Binder substitutions against the Wolbachia Lon proteolytic domain

The target is the proteolytic domain of Lon protease from Wolbachia pipientis subsp. Culex pipiens.

Target sequence: ESLVGIVTGLAYTETGGDILMIESVLIPGKGEIKYTGKLGEVMQESIKAAYSYVRSNCLFFGIKPEKFQNNDIHLHVPEGAVPKDGPSAGSAVCTSIVSLMTNIPVNKSVAMTGEVTLRGRVLAIGGLREKLLAALRGSIKTVIIPSENEKDMQEIPANIKEEINVIFAENIDEVIKVALMH

Starting minibinder sequence: MSREEYLLRPLFFQIGNLAGGDVEGAKEAIRTVAKMVKGETKEFAYFLLSLNEGERKELAEVWVESKSYAEMVRRIRAAWFEVARRQQ

Predicted structure:
């Protein structure tokens, strides 16, 4: 079901593409972010960057600064036995945090991949074909990818393009706009 | 991105919050931006604050359906004028 703080990301590993579920919850606290799921160092840095971006731009998302000051966020990536690393979950992490802090559910039929900068830009990723195949196998209807990966769509088989609505984004607010159940 | 675009993006984002999120938080954000802008952008902020519940949902549908930022701007501008005309 479409739930608050639960986002479908896409991963690319040496065994191919896979669905990456990202969950976040609020805990009464003092403005920290915690994460679990046996995450690699790059992914940990991406989570910290995403948190900093959303917090520093809380006005733009309609989030009161006090909500960050009075709560910790715990972000978990299930299936902790599978190694998870890389920067391309950044857009999913941002979306999870914004969903959580605005209390707006994430559309279960939407997946995304993209690296997010501290200025909110969505940067190109690798493994697009494998990620789209994983989305197709997971019955995902819409996938949001970086605009800079549009050129890579030329190599994507037509059957994938017929089944998945691909949306291009340059900035994270464009990703969140599509992903949240407004 | 330009300073004007930077301030305009939060206004568009609040369209979603006005329809499906924290309405009071959205209004506070819009008022804050309105103090920082002028001209047409300021008028747009006031327009968003003027919307009733049905109008918020109407605008949110246009906002959600738009596939690019440029398309969103064009369609929201058209919806703005249409809704404002009906409010008269």
């Amino acid at each position: 079901e479409s739930l608050v703080g639960i986002v479908t990301g896409l991963a690319y590993t040496e065994t191919g593409g896979d669905i990456l579920m990202i969950e976040s919850v609020l805990i009464p606290g003092k403005g920290e972010i915690k994460y679990t799921g046996k995450l690699g160092e790059v992914m940990q840095e991406s989570i910290k960057a995403a948190y900093s971006y959303v917090r520093s731009n809380c006005l733009f998302f309609g989030i009161k600064p006090e909500k960050f000051q009075n709560n910790d966020i715990h972000l978990h990536v299930p299936e902790g036995a599978v190694p998870k690393d890389g920067p391309s979950a950044g857009s999913a992490v941002c979306t999870s945090i914004v969903s959580l802090m605005t209390n707006i559910p994430v559309n279960k039929s939407v997946a995304m991949t993209g690296e997010v900068t501290l200025r909110g830009r969505v940067l190109a990723i690798g493994g697009l074909r494998e990620k789209l195949l994983a989305a197709l196998r997971g019955s995902i209807k819409t996938v949001i990818i970086p605009s800079e990966n549009e050129k890579d769509m030329q190599e994507i088989p037509a059957n994938i393009k017929e089944e998945i609505n691909v949306i291009f984004a340059e900035n994270i607010d464009e990703v969140i706009k599509v992903a949240l159940m407004h | 991105m330009s300073r004007e675009e930077y301030l305009l993006r939060p206004l568009f984002f609040q369209i979603g919050n006005l329809a499906g999120g924290d309405v009071e938080g959205a209004k506070e954000a819009i008022r804050t931006v309105a103090k920082m802008v002028k001209g047409e952008t300021k008028e747009f902020a006031y327009f968003l604050l003027s919307l009733n519940e049905g109008e918020r949902k109407e605008l949110a549908e246009v906002w959600v359906e738009s596939k690019s930022y440029a398309e969103m701007v064009r369609r929201i501008r058209a919806a703005w004028f249409e809704v404002a005309r009906r409010q008269q």

Every structure and binding outcome here comes from computation, not from experiment.

Problem: The starting binder, our first reference, cannot be placed reliably on the target, so the contacts of P10 in its first helix are unknown. What does P10T do?

Solution: The variant is predicted to bind far more tightly and becomes the reference. T10 rests against target L59 and F60. Proline lacks the backbone NH that helices use for hydrogen bonding, so threonine probably steadies the helix while fitting this hydrophobic patch.

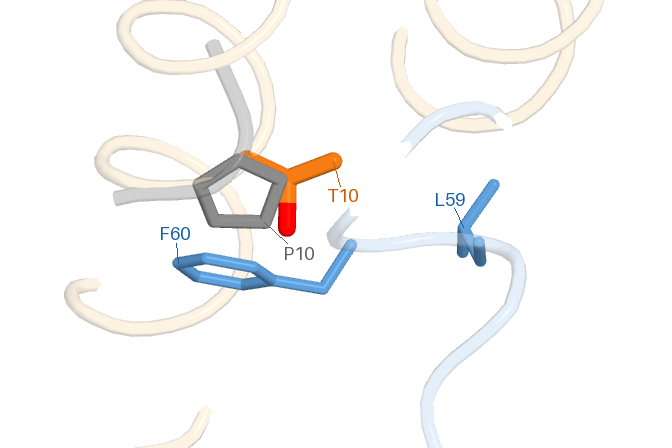
P10T beside target L59 and F60, with the old side chain gray, the new one orange and target residues blue. These views use one predicted model apiece and draw its polar contacts as dashes; the discussion ignores those that don't recur across predictions.

Problem: Binder G20, in the first helix, grazes target N103, I104 and H182. How does G20L fare?

Solution: Predicted binding is about the same, so the reference stays. Leucine lies against target I104 and H182. Elsewhere, binder Y69 reaches target E174 while binder W63 leaves H182, so gains and losses may cancel.

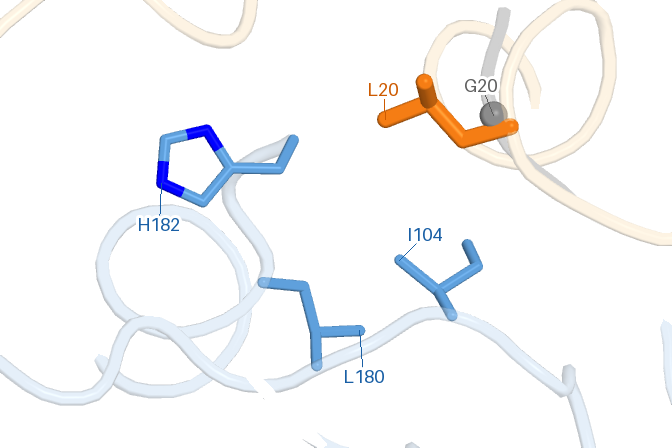
G20L with target I104, L180 and H182.

Problem: Binder R9, in the first helix, contacts target F60 and forms salt bridges with D173 and E174. Binder E65, in the fourth helix, has no lasting target contact. What follows from R9K/E65A?

Solution: This pair is predicted to bind more tightly and is carried forward. K9 only brushes target F60, A65 makes no steady contact, and the backbones of binder D22 and target T102 now share a hydrogen bond. The salt bridges appear dispensable, but neither substitution can be credited alone.

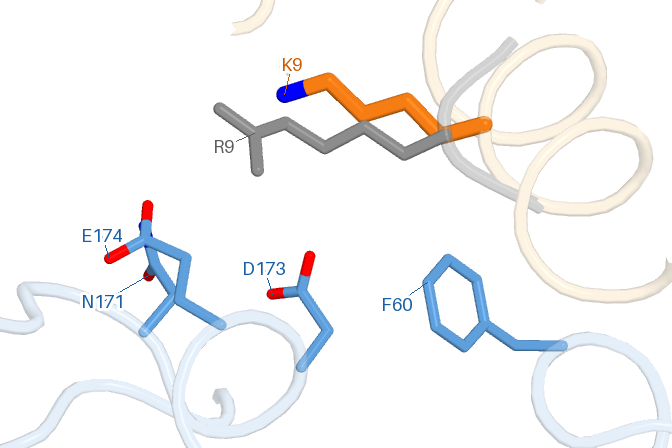
R9K with target F60, D173 and E174.

Problem: Binder F13, in the first helix, nestles against target F60, F61 and I176. What happens with F13W?

Solution: The prediction hardly moves, and F13 stays. Tryptophan keeps those partners and adds target D173 and K177, suggesting that phenylalanine already covers the useful hydrophobic surface.

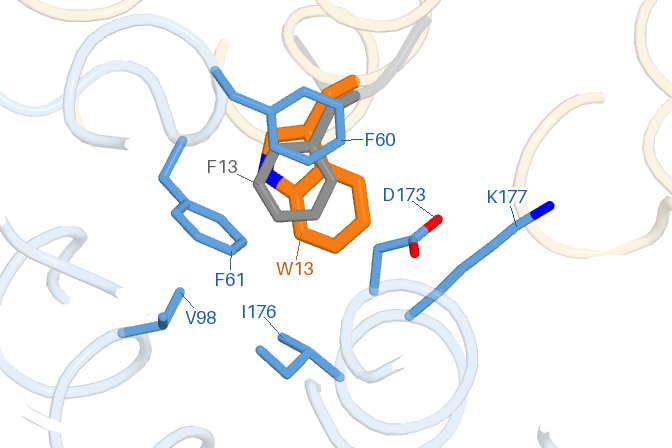
F13W with target F60, F61, D173, I176 and K177.

Problem: Binder N17, a turn further along, hydrogen bonds to the backbone of target F61. How does N17T compare?

Solution: It is predicted to bind about as tightly and is not adopted. Threonine trades that bond for contact with target I104. Binder K9 also settles against target F60, and binder V64 and M72 engage target K177, perhaps compensating.

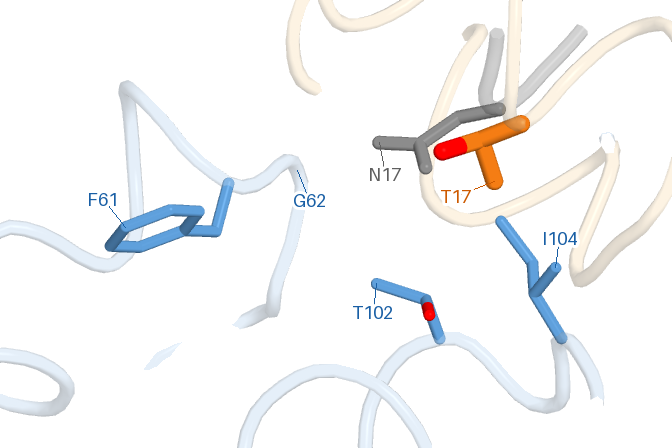
N17T with target F61 and I104.

Problem: Binder T10 sits against target L59 and F60. What is the effect of T10W?

Solution: The variant is predicted to bind far more weakly, so T10 remains. Tryptophan touches target F60 and hydrogen bonds to the L59 backbone. Despite some new contacts elsewhere, binder Y6, D22 and T32 lose their links to target N57, T102 and L59, respectively. The bulky ring probably shifts the binder out of position.

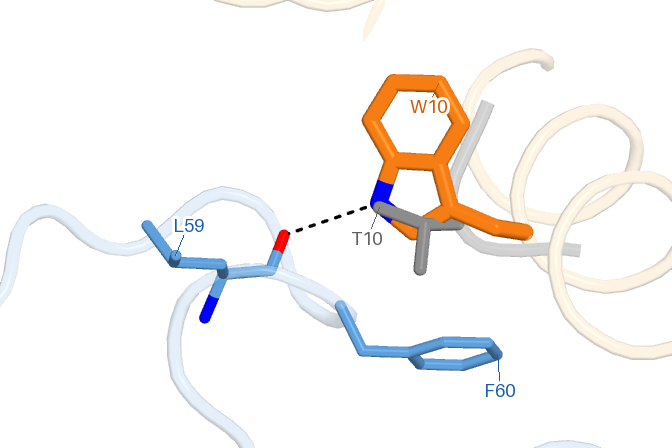
T10W with target L59 and F60.

Problem: Binder G20 still skims target N103, I104 and H182. What does G20A bring?

Solution: Predicted binding stays level, and glycine is retained. Alanine meets target I104 and H182, as leucine did, so extra nonpolar contact here seems to add little.

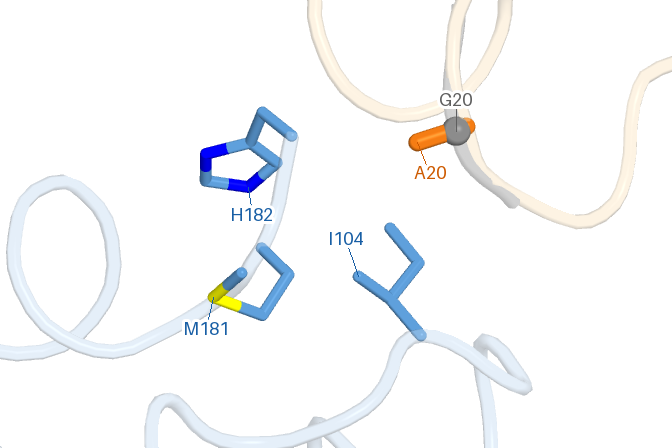
G20A with target I104, M181 and H182.

Problem: Binder S66, in a loop, hydrogen bonds through its backbone to target K177. Does S66D change anything?

Solution: The prediction is essentially unchanged, and serine stays. Aspartate loses the bond and makes only glancing contact with target K177. Opposite charges need not form a salt bridge just because they are near each other.

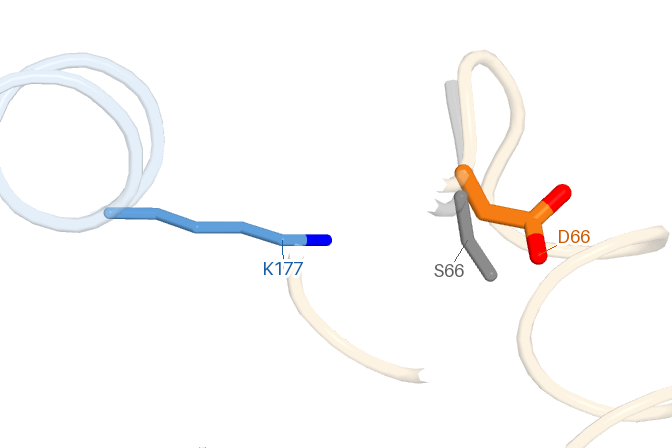
S66D with target K177.

Problem: Binder Q14, in the first helix, hydrogen bonds to the backbone of target F60. Binder E28, in the second, lightly touches target K64. What comes of Q14Y/E28V?

Solution: The pair is predicted to bind more weakly and is dropped. Y14 bonds to the backbone of target L59 and contacts G62, while V28 leans on target K64. Binder M36 gains target L59, but binder T10 loses it, and binder Y6 loses target N57. Tyrosine may displace the first helix, though the substitutions' effects cannot be separated.

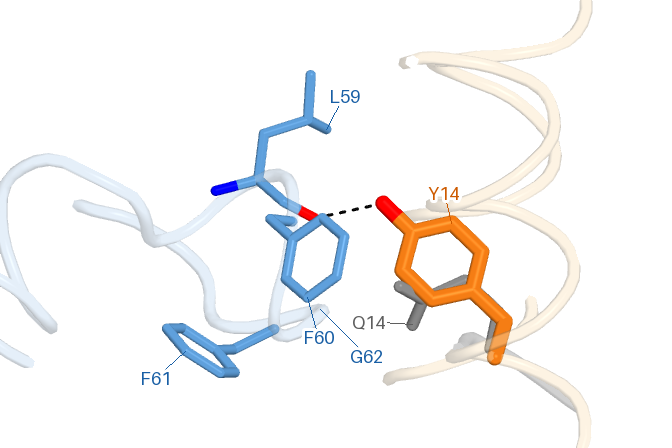
Q14Y with target L59, F60 and G62.

Problem: Binder F13 covers target F60, F61 and I176. Where does F13S lead?

Solution: With serine, the design is predicted to bind far more weakly, and phenylalanine is kept. S13 touches target F60 and hydrogen bonds to its backbone but no longer reaches F61 or I176. A polar bond apparently cannot replace that hydrophobic burial.

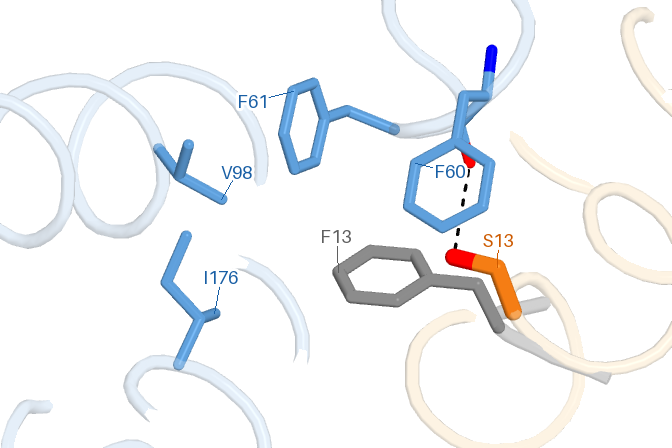
F13S with target F60, F61 and I176.

Problem: Binder F13 contacts target F60, F61 and I176, and its neighbour Q14 bonds to the target's F60 backbone. What about F13L/Q14M?

Solution: Predicted binding is comparable, and the reference holds. L13 keeps the same target partners and adds D173, while M14 lies along target F61 and G62. Binder G16 gains a hydrogen bond to target H182 as binder D22 loses its bond to target T102. Position 13 seems to need hydrophobic bulk more than a ring, although methionine could be compensating.

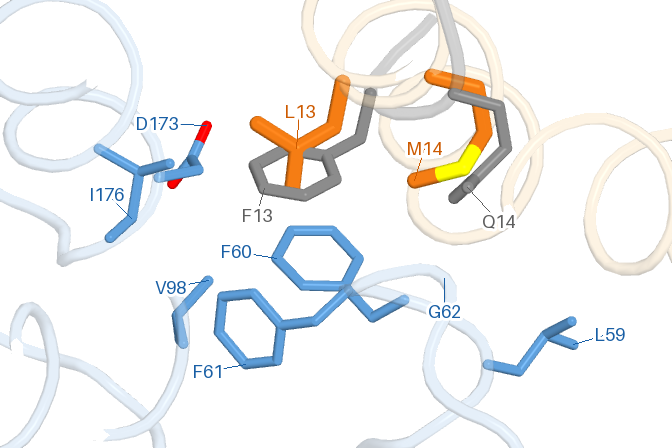
F13L/Q14M with target F60, F61, G62, D173 and I176.

Problem: Binder E28 has only marginal contact with target K64. How does E28G turn out?

Solution: It makes no appreciable difference to predicted binding and is not kept. Glycine has no steady target contact, which suggests that the glutamate contributes little.

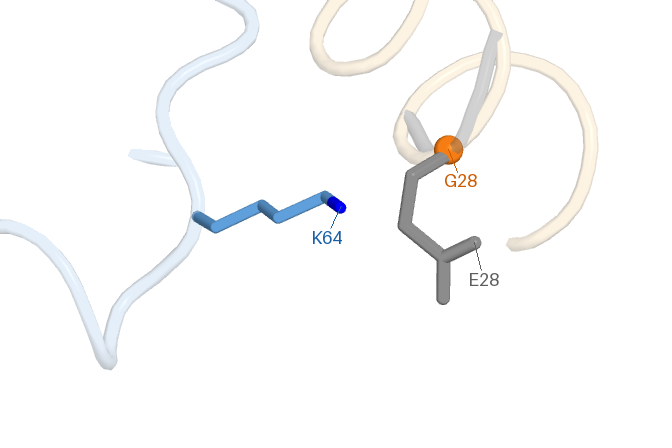
E28G with target K64.

Problem: Binder T10 contacts the hydrophobic target residues L59 and F60. What does T10L do?

Solution: Leucine gives a variant predicted to bind more weakly, so threonine stays. L10 touches the same residues, and binder K9 and A29 gain contact with target F60 and L59, respectively. The contacts do not explain the decline, though together with T10W it hints at limited room.

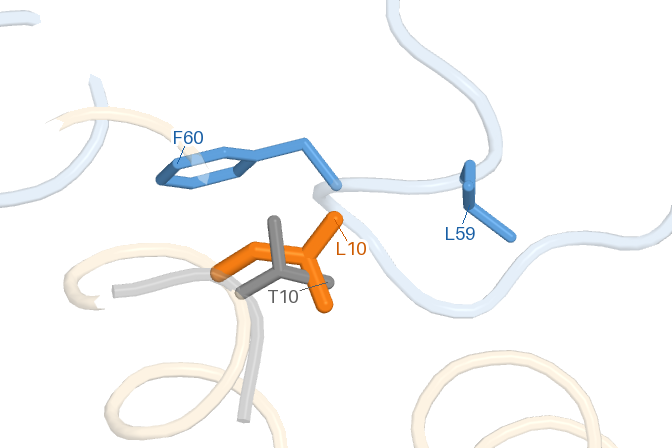
T10L with target L59 and F60.

Problem: Binder D22, in the loop after the first helix, shares a backbone hydrogen bond with target T102. How does D22H fare?

Solution: This variant is predicted to bind more tightly and becomes the reference. Histidine hydrogen bonds to the backbone of target G62 and rests on T102 and I104. Binder G16 and A19 also engage target H182, and binder K9 meets target F60. A largely neutral ring plausibly suits this partly nonpolar surface better than a carboxylate does.

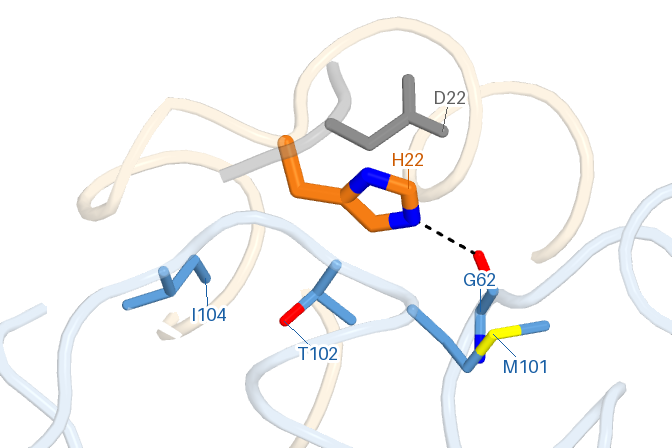
D22H with target G62, T102 and I104.

Problem: Binder T10 lies against target L59 and F60, while binder F81, in the fifth helix, has no stable target contact. What results from T10P/F81R?

Solution: The combination is predicted to bind far more weakly and is set aside. P10 merely grazes target F60, and R81 finds no steady partner. Binder Y6 loses target N57 and F60, and binder V64 loses its bond to target K177. Given the first variant, proline is the likely cause, though R81 may contribute.

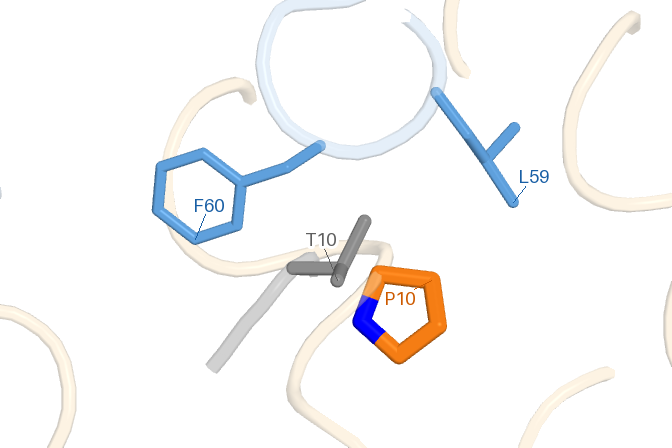
T10P with target L59 and F60.

Problem: Binder Y46, in the third helix, makes no persistent target contact. What happens with Y46E?

Solution: Predicted binding is much the same, and tyrosine remains. E46 also stays clear of the target, which probably explains the tolerance. Binder V64 and M72 release target K177, while binder F13 gains target D173.

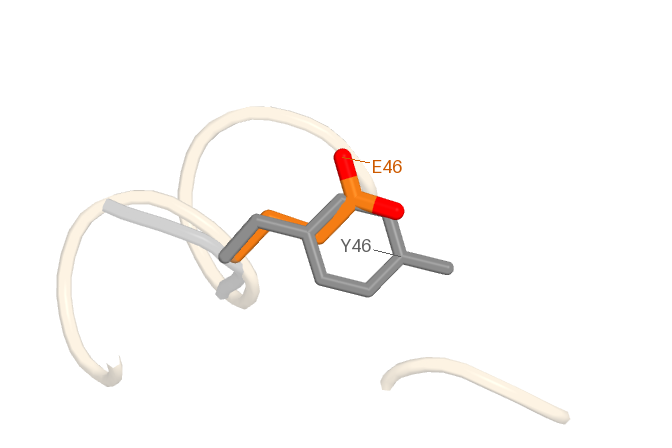
Y46E, with no target residue close enough to be drawn.

Problem: Binder M72, in the fifth helix, leans against target K177. How does M72E compare?

Solution: The variant is predicted to bind about equally well, so methionine stays. Glutamate forms a salt bridge with target K177, but binder V64 loses its backbone bond to that lysine, possibly an even exchange.

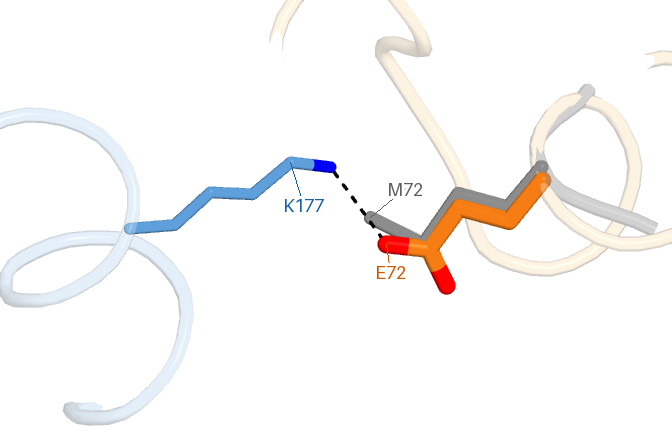
M72E with target K177.

The best design overall carries R9K/P10T/D22H/E65A. It has a confidently modelled interface and is predicted to bind far more tightly than the start.

Final sequence: MSREEYLLKTLFFQIGNLAGGHVEGAKEAIRTVAKMVKGETKEFAYFLLSLNEGERKELAEVWVASKSYAEMVRRIRAAWFEVARRQQ

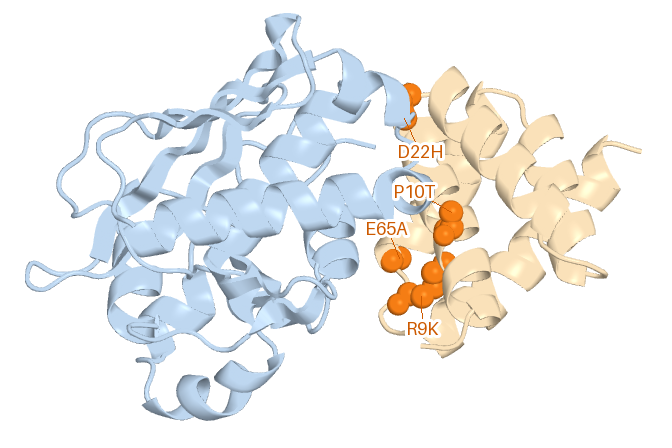
The final complex, with the target pale blue, the binder pale orange and side chains that differ from the start as orange spheres.

The predictions favor a binder whose first helix lies along the target's hydrophobic L59, F60, F61 and I176. Binder position 10 does best with compact threonine, and position 13 wants a sizeable hydrophobic side chain: phenylalanine, tryptophan or, at least alongside M14, leucine. At binder position 22, histidine is favored over aspartate against target G62, T102 and I104.

Around this core, binder Y6 hydrogen bonds to target N57, binder Q14 and N17 bond to the target backbone, and binder W63, V64, S66 and M72 gather around target K177. Added bulk at binder position 20 and acidic residues at 66 or 72 bring no predicted gain. The predictions argue against proline or large side chains at binder position 10, serine at 13, and the Q14Y/E28V combination.